Minibinder design against a bacterial deoxyuridine 5'-triphosphate nucleotidohydrolase

Target sequence: MKIQMKILDEKIKGIPQYGTTGSAAIDLNACVEGDVVLKPGECKLVGTGVAIHVADPNYAALILPRSGLGHKKGLVLGNGTGLIDSDYQGELKVSCFNRSQQDIVIEPLMRFAQLVIVPVVQADFELVDDFTSDSSRGAGGFGHTGA

Starting binder sequence: GLEEIFAELDRVVERFYRDEDEESLIRALQRIFPGLNESERERVMDELNRLFDKFEKLLLAEYQAQEGEEHQ

Backbone model:
Amino acid sequence: MKIQMKILDEKIKGIPQYGTTGSAAIDLNACVEGDVVLKPGECKLVGTGVAIHVADPNYAALILPRSGLGHKKGLVLGNGTGLIDSDYQGELKVSCFNRSQQDIVIEPLMRFAQLVIVPVVQADFELVDDFTSDSSRGAGGFGHTGA
Amino acid sequence: GLEEIFAELDRVVERFYRDEDEESLIRALQRIFPGLNESERERVMDELNRLFDKFEKLLLAEYQAQEGEEHQ
């Protein structure tokens, strides 16, 4: 599967790397000019300097947190993770929330999230008057399975 | 069913935070998502976010308690 990526800022020097050869996630980096300070309870939207276009509606992207940032620093995803639709082409941005009681500094190019592609099922429905061919079971599906 | 999926998510999200085992979570998501309809997908996403919040709070509290003990 091939997904197009655009680099939107010169600070990003190439396609983000997989953590290992077998990894299914790539790093996302904080694309900021200088340190971003989050005070306790503060939430800021931080850009990654990259955009993707999944294009295939049978796939979506997820932005996940990094495992060590939440409990060691108190930095979490502000609105949780969500699915990024296949037709989205804008910059990937990460909502960063400081859950701790101390200031948190997001440094330029800090690896603060990761990107994963997951398969999803999206059906195309076609309205018909009759089915064009019978299945081997015909109309038995509902009554046939009893399920 | 969803109960079994939620139990698996709990285990892999816990390892994600406690053992920094990101790969197990990612692989579980990639295996789980193809079998979900749209309603189930929304529920799984809600549960995933609930689990992230749960373990992020829990481990932050444990980490802070350990730091306090080191300074005694």
């Amino acid at each position: 599967m091939k997904i197009q990526m655009k680099i939107l800022d010169e600070k990003i020097k190439g396609i983000p790397q997989y953590g290992t050869t077998g990894s299914a996630a790539i790093d996302l980096n904080a694309c900021v000019e200088g340190d971003v300070v989050l005070k306790p309870g503060e939430c800021k939207l931080v850009g990654t300097g990259v955009a993707i276009h999944v294009a295939d509606p049978n796939y979506a992207a997820l932005i996940l947190p990094r495992s060590g940032l939440g409990h060691k620093k108190g930095l979490v995803l502000g609105n949780g993770t969500g699915l990024i639709d296949s037709d989205y082409q804008g910059e990937l941005k990460v909502s960063c929330f400081n859950r701790s009681q101390q200031d948190i500094v997001i440094e330029p190019l800090m690896r603060f999230a990761q990107l994963v592609i997951v398969p999803v099922v999206q059906a195309d429905f076609e309205l018909v008057d009759d089915f064009t061919s019978d299945s081997s079971r015909g109309a038995g599906g509902f009554g046939h399975t009893g399920a | 069913g969803l109960e079994e999926i939620f139990a698996e998510l709990d285990r892999v999200v816990e390892r994600f935070y406690r053992d920094e085992d990101e790969e197990s979570l990612i692989r579980a998501l990639q295996r789980i998502f193809p079998g979900l309809n749209e309603s189930e997908r929304e529920r799984v996403m809600d549960e995933l976010n609930r689990l992230f919040d749960k373990f992020e709070k829990l481990l932050l509290a444990e980490y802070q308690a350990q730091e306090g003990e080191e300074h005694q």

All structures were modelled, and the effect of each mutation on binding was computed rather than measured.

Trial 1. Once R27K was introduced into the starting design, which served as the first template, the predicted interaction with the target stayed about the same. Arg27, in the binder's second helix, had hydrogen-bonded to the backbone of target Gly22, whereas the lysine kept the positive charge but found no lasting partner. That bond therefore seemed dispensable. The template was left as it was.

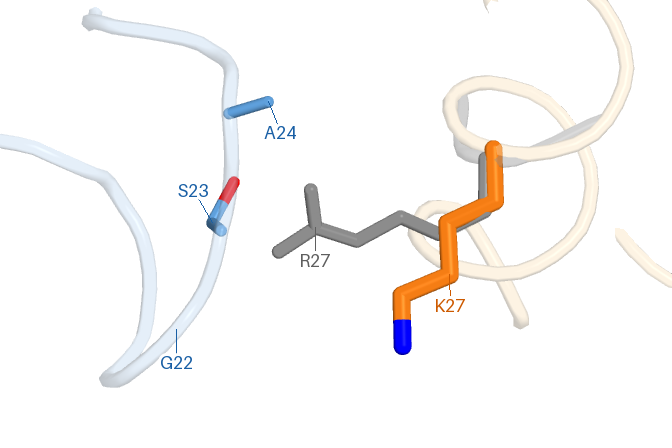
R27K near target Gly22, Ser23 and Ala24, with the old side chain in gray, the new one in orange and target residues in blue. Throughout, dashed lines are the polar contacts of just the one model drawn; some don't hold up in repeat predictions, and the text doesn't count them.

Trial 2. What Y17N, E22S and R41Y together produced was far weaker predicted binding. The variant could not be placed reliably on the target, so only the old contacts offered clues. Binder Tyr17, in the first helix, had rested against target Ser67. Binder Glu22, in the second, had formed a salt bridge with target Arg66 and hydrogen bonds with Ser67 and Gln114, a network that a short, neutral serine would struggle to keep. Binder Arg41, in the third, had lain along target Leu83 and Val120 and bonded to the backbone of Val121. Any of these losses could have mattered, and the mutations were discarded.

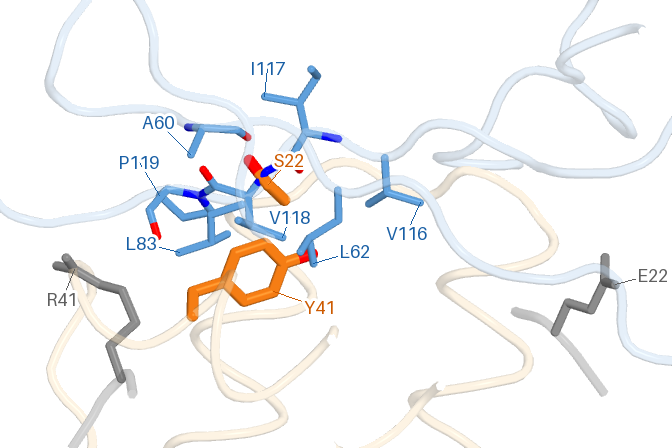
E22S and R41Y laid onto the template's pose, with target residues including Leu62, Leu83 and Val116 to Pro119.

Trial 3. Adding E56S to the binder was predicted to make binding tighter. Glu56, in the third helix, had contacted target Val76 and formed a salt bridge with Arg99, while the serine only grazed these residues, Gly70 and His71. Nearby, binder Tyr17 gained contact with target Gly70 and a backbone hydrogen bond to His71, and binder Leu60 reached target Ser100. A small, neutral side chain may have let the neighbouring residues settle more closely, outweighing the lost salt bridge. This variant became the template.

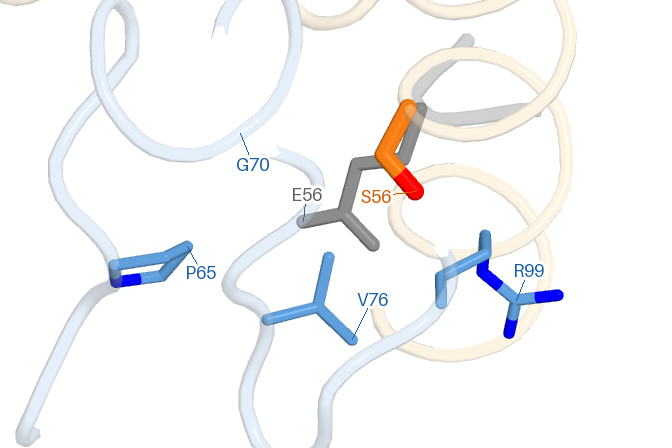
E56S with target Pro65, Gly70, Val76 and Arg99.

Trial 4. L59F rendered the binder stickier toward the target in the model. The contacts did not explain why, since both leucine and phenylalanine at this third-helix position merely brushed target His71. Changes elsewhere were mixed: binder Gln30 picked up target Val118 and Pro119, for example, while binder Tyr17 lost its bond to target His71. L59F was carried forward.

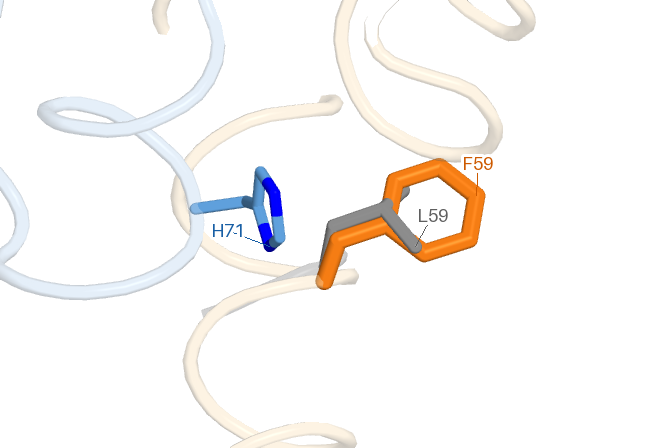
L59F beside target His71.

Trial 5. After F52K, the binder showed a large loss in predicted affinity relative to the template, and no trustworthy binding pose emerged. Phe52, in the middle of the third helix, had sat against target Leu64 and Pro65. These nonpolar residues offer nothing to compensate a charge, so the lysine probably made the patch costly to bury. The template kept its phenylalanine.

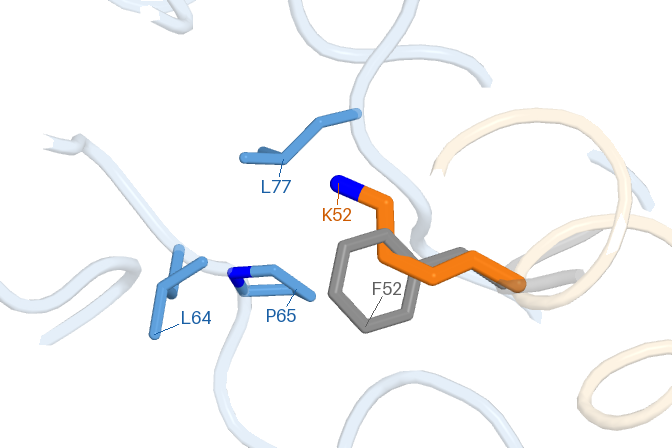
F52K with target Leu64, Pro65 and Leu77.

Trial 6. Once F33H, R41A and D53Y were introduced, the predicted interaction weakened sharply. The position of the bound variant was uncertain. In the template, binder Phe33 in the second helix had covered target Leu62 and Val118, a greasy surface less suited to a polar histidine. Binder Arg41 had bonded to the backbone of target Val121, which an alanine side chain cannot do, and binder Asp53 had formed a salt bridge with target Arg99, which needs a charge that tyrosine lacks. The effects could not be separated, and none of the mutations was kept.

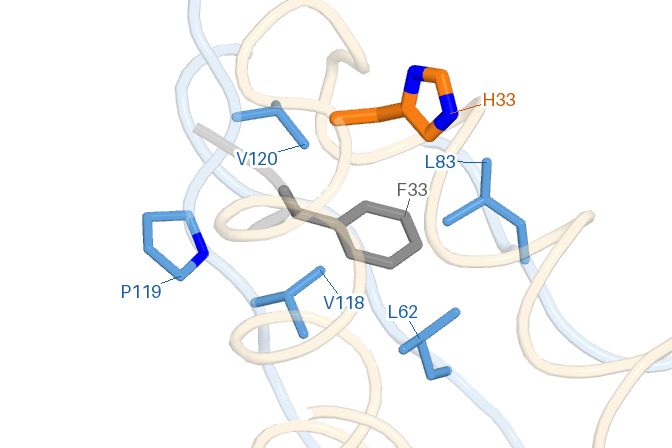
F33H laid onto the template's pose, with target Leu62, Leu83, Val118, Pro119 and Val120.

Trial 7. What M45L, F52L and K57R, all in the third helix, produced was tighter predicted binding. Binder Met45 had touched target Leu62 and Gly82, and the leucine lay against Gly82 and Leu83 instead. Binder Leu52 kept contact with target Pro65 but not Leu64, suggesting, alongside trial 5, that nonpolar character mattered more here than an aromatic ring. Binder Arg57, like the lysine before it, lay against target Arg99 despite their shared positive charge. Binder Leu48 and Asn49 also met target Thr81 and Gly80, respectively. A better fit along this target loop may have helped, though no single mutation could be credited. All three entered the template.

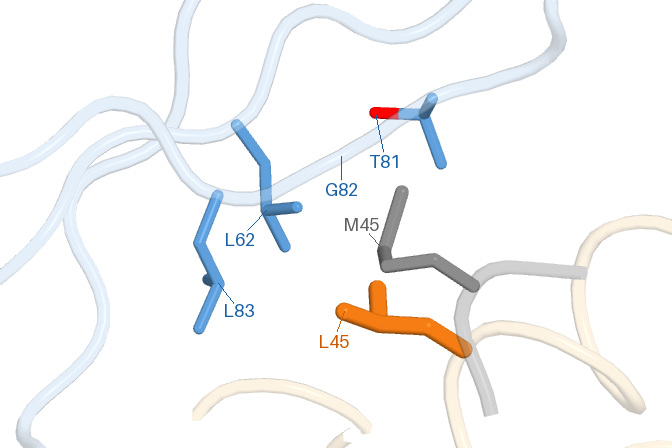
M45L with target Leu62, Thr81, Gly82 and Leu83.

Trial 8. Adding P34G to the binder was predicted to make little difference to binding. Pro34, at the end of the second helix, had rested on target Pro119, whereas glycine, having no side chain, only skimmed Pro119 and Val121. The neighbouring binder Phe33 now reached target Pro119 and may have made up for the loss. The template did not change.

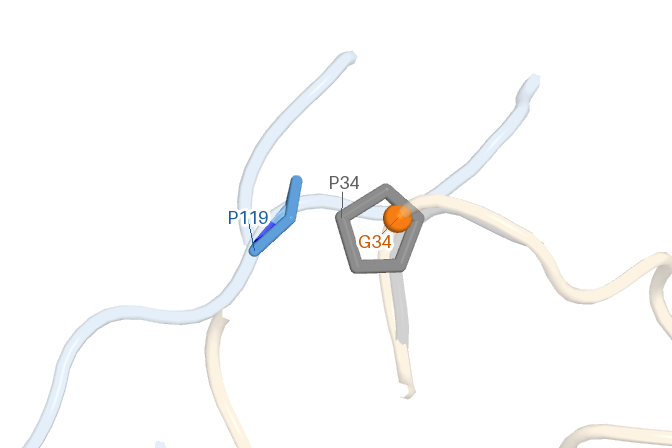
P34G beside target Pro119.

Trial 9. L48N, F59N and L60H rendered the binder much less sticky toward the target in the model. Each made a nonpolar residue of the third helix more polar. Binder Leu48 had contacted target Thr81, but the asparagine only grazed Leu64, and binder Asn59 hardly reached target His71, which the phenylalanine had touched. Binder His60 kept most of the leucine's contacts, lost target Arg99 and added hydrogen bonds to the backbone of His71 and Lys72. Those bonds apparently did not offset the cost of the set, perhaps its lost nonpolar contact. The variant was dropped.

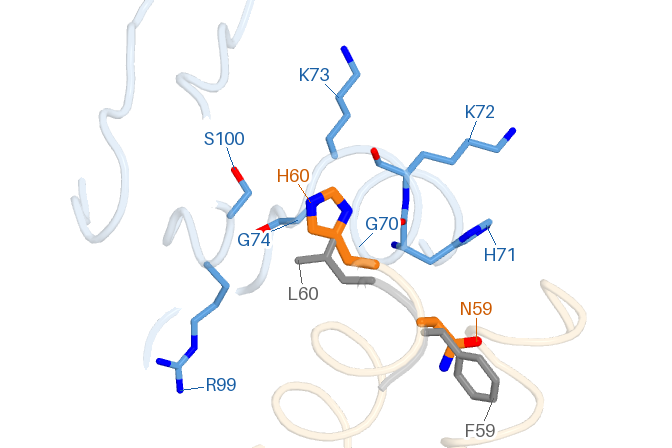
L60H and F59N with target Gly70 to Gly74, Arg99 and Ser100.

Trial 10. After E14K, P34G and L60H, the binder showed a gain in predicted affinity over the template. Position 14, in the binder's first helix, had no steady target contact with either charge, and binder Gly34 again only skimmed the target. Binder His60 hydrogen-bonded to the backbone of target His71 and lay against Lys73, Gly74 and Ser100. Histidine can both cover a surface and bond to exposed backbone, which plausibly suited the end of this target helix. Since P34G alone had been neutral, L60H or E14K was the likelier source of the gain, but neither was isolated. The result also cast suspicion on the asparagines of trial 9. All three mutations were carried forward.

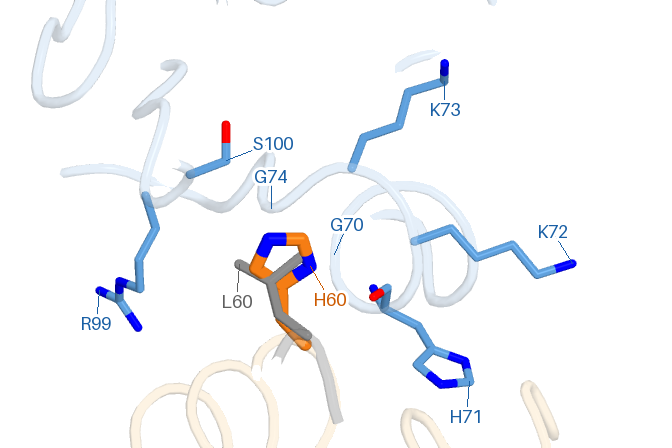
L60H with target Gly70 to Gly74, Arg99 and Ser100.

Trial 11. Once L29K, L48A and S56D were introduced, the predicted interaction became far weaker, and the model gave no dependable arrangement of the complex. Binder Leu29, in the second helix, had contacted target Leu64, so the lysine may have repeated the problem of trial 5 by bringing a charge to this nonpolar patch. Alanine at binder position 48 offered less reach toward target Thr81, and aspartate at 56 restored an acid where removing one had helped. Their individual shares were unknown, and the template stood.

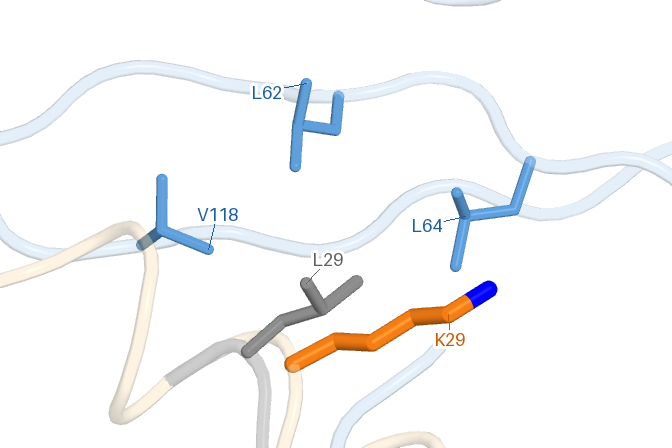
L29K laid onto the template's pose, with target Leu62, Leu64 and Val118.

Trial 12. What F16M, G34A and H60F produced was much weaker predicted binding. Binder Phe16, in the first helix, had spanned target Pro65, Arg66 and Ser67, while methionine kept only Ser67, adding a backbone hydrogen bond to it. Binder Ala34 touched target Pro119. Binder Phe60 made broad contact from target His71 to Gly74 but could not reproduce the histidine's hydrogen bond, and binder Glu20 lost its close fit against target Ser67 and Gly68. As position 34 had tolerated both proline and glycine, the other two mutations were the likelier causes. None was retained.

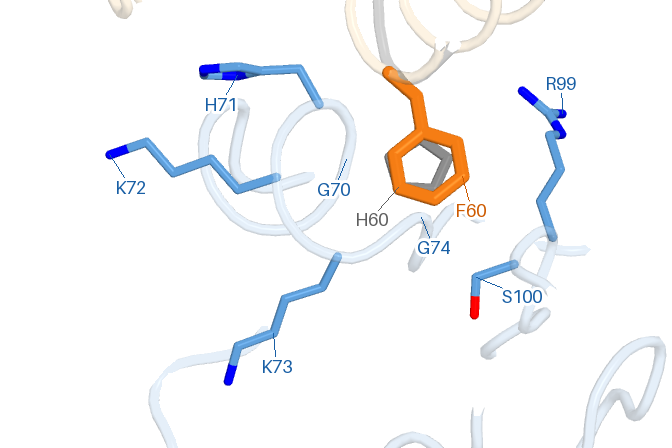
H60F with target Gly70 to Gly74, Arg99 and Ser100.

Trial 13. Adding E22Q, F33W and L36E was predicted to make binding far weaker, and the variant had no well-defined pose. Glutamine at binder position 22 removed the charge that had paired with target Arg66. Binder Phe33 had fitted among target Leu62, Leu83, Val118 and Pro119, where tryptophan may have been too bulky. Binder Leu36, in the loop after the second helix, had only brushed target Val121, and glutamate put a charge near this nonpolar residue. These explanations remained untested individually, and the template was unchanged.

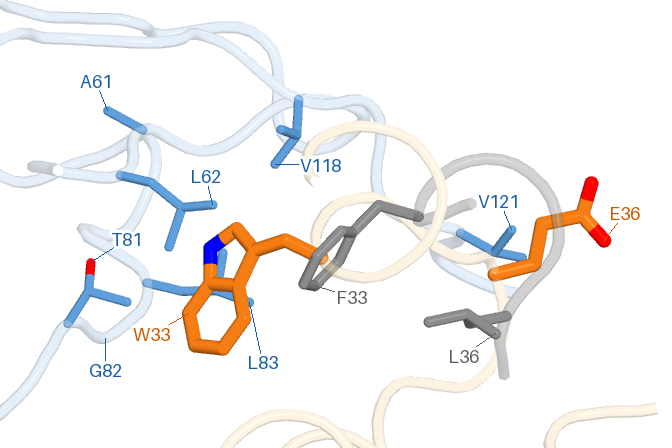
F33W and L36E laid onto the template's pose, with target residues including Leu62, Leu83, Val118 and Val121.

Trial 14. E22Q, L45H and R57E rendered the binder far less sticky toward the target in the model. Binder Gln22 kept the hydrogen bond to target Gln114 but lost the salt bridge with Arg66 and the bonds to Ser67. Binder His45 exchanged the leucine's nonpolar contact with target Leu83 for hydrogen bonds to Thr81. Binder Glu57 removed the like-charge pairing with target Arg99, yet formed no salt bridge with it. The losses at 22 and 45 plausibly outweighed any electrostatic relief, and the set was not kept.

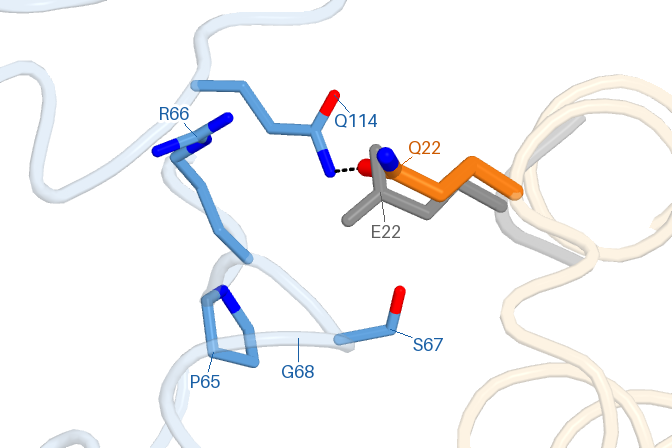
E22Q with target Pro65 to Gly68 and Gln114.

Trial 15. After L29V, S56Y and R57Y, the binder showed a large loss in predicted affinity relative to the template. Binder Val29 touched target Leu62 in place of Leu64. Binder Tyr56 reached target Gly70, His71, Gly74, Val76 and Arg99, much more than the serine had, and both new tyrosines hydrogen-bonded to Arg99. However, binder Tyr17 lost contact with target Ser67, and binder Glu20 lost its contact with target Gly68 and its bond to His71. The added bulk may have displaced this part of the binder, although L29V could also have contributed. The variant was set aside.

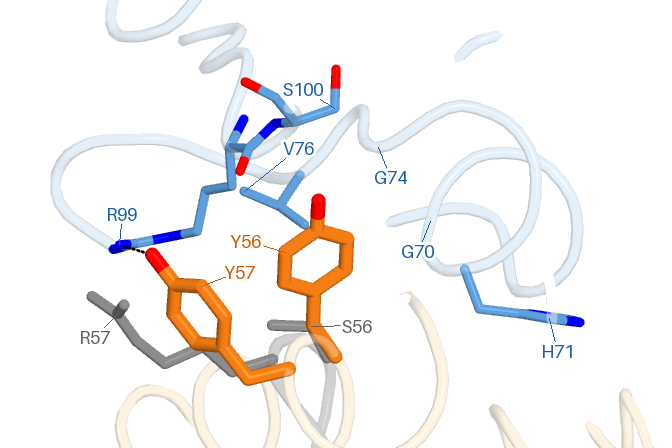
S56Y and R57Y with target Gly70, His71, Gly74, Val76, Arg99 and Ser100.

Trial 16. Once E22D, R57E and F59S were introduced, the predicted interaction weakened greatly. Binder Asp22 still hydrogen-bonded to target Ser67 and Gln114, but lost the bond to the Ser67 backbone and the salt bridge with Arg66, suggesting that glutamate's length mattered as well as its charge. Binder Glu57 again formed no salt bridge with target Arg99, and binder Ser59 touched target His71. Binder Tyr17 and Glu20 lost the same contacts as in trial 15. The cause could not be narrowed to one mutation, and the template was retained.

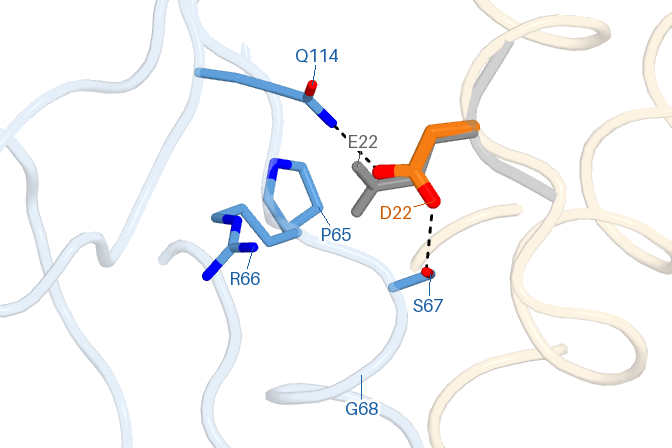
E22D with target Pro65 to Gly68 and Gln114.

The best design was the template from trial 10, carrying E14K, P34G, M45L, F52L, E56S, K57R, L59F and L60H. It was predicted to bind far better than the starting design, and its interface was modelled with confidence.

Final binder sequence: GLEEIFAELDRVVKRFYRDEDEESLIRALQRIFGGLNESERERVLDELNRLLDKFSRLFHAEYQAQEGEEHQ

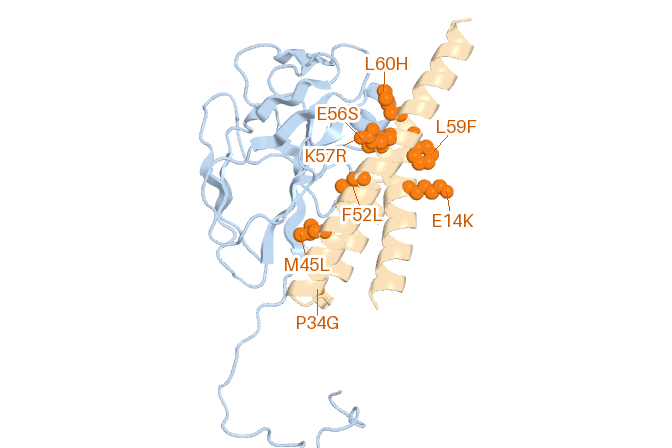
The final complex, with the target in pale blue, the binder in pale orange and side chains that differ from the start as orange spheres.

The predictions favored a binder that met the target's Arg66 and Ser67 region with glutamate at position 22, flanked by aromatic Phe16 and Tyr17 and by Glu20, which paired with target Lys72. Every variant that replaced Glu22 fared far worse, though always alongside other mutations. Over the surface formed by target Leu62, Leu64, Pro65, Thr81, Leu83 and Val118, they favored nonpolar binder side chains: phenylalanine at 33 and leucine at 29, 45, 48 and 52. Binder Arg41 bonded to the backbone of target Val121, and binder Asp53 paired with target Arg99. Near target His71, the preferred combination was a small, neutral serine at 56, phenylalanine at 59 and a hydrogen-bonding histidine at 60. Binder positions 27 and 34 tolerated the single mutations tried.

The clearest thing to avoid was a charge against the nonpolar surface, as with lysine at 52. Combined mutations also argued, less directly, against polar residues elsewhere on that surface, an acid or a bulky ring at 56, and shortening or neutralizing Glu22. Extra contacts and hydrogen bonds did not by themselves improve predicted binding, particularly when existing ones were lost in exchange.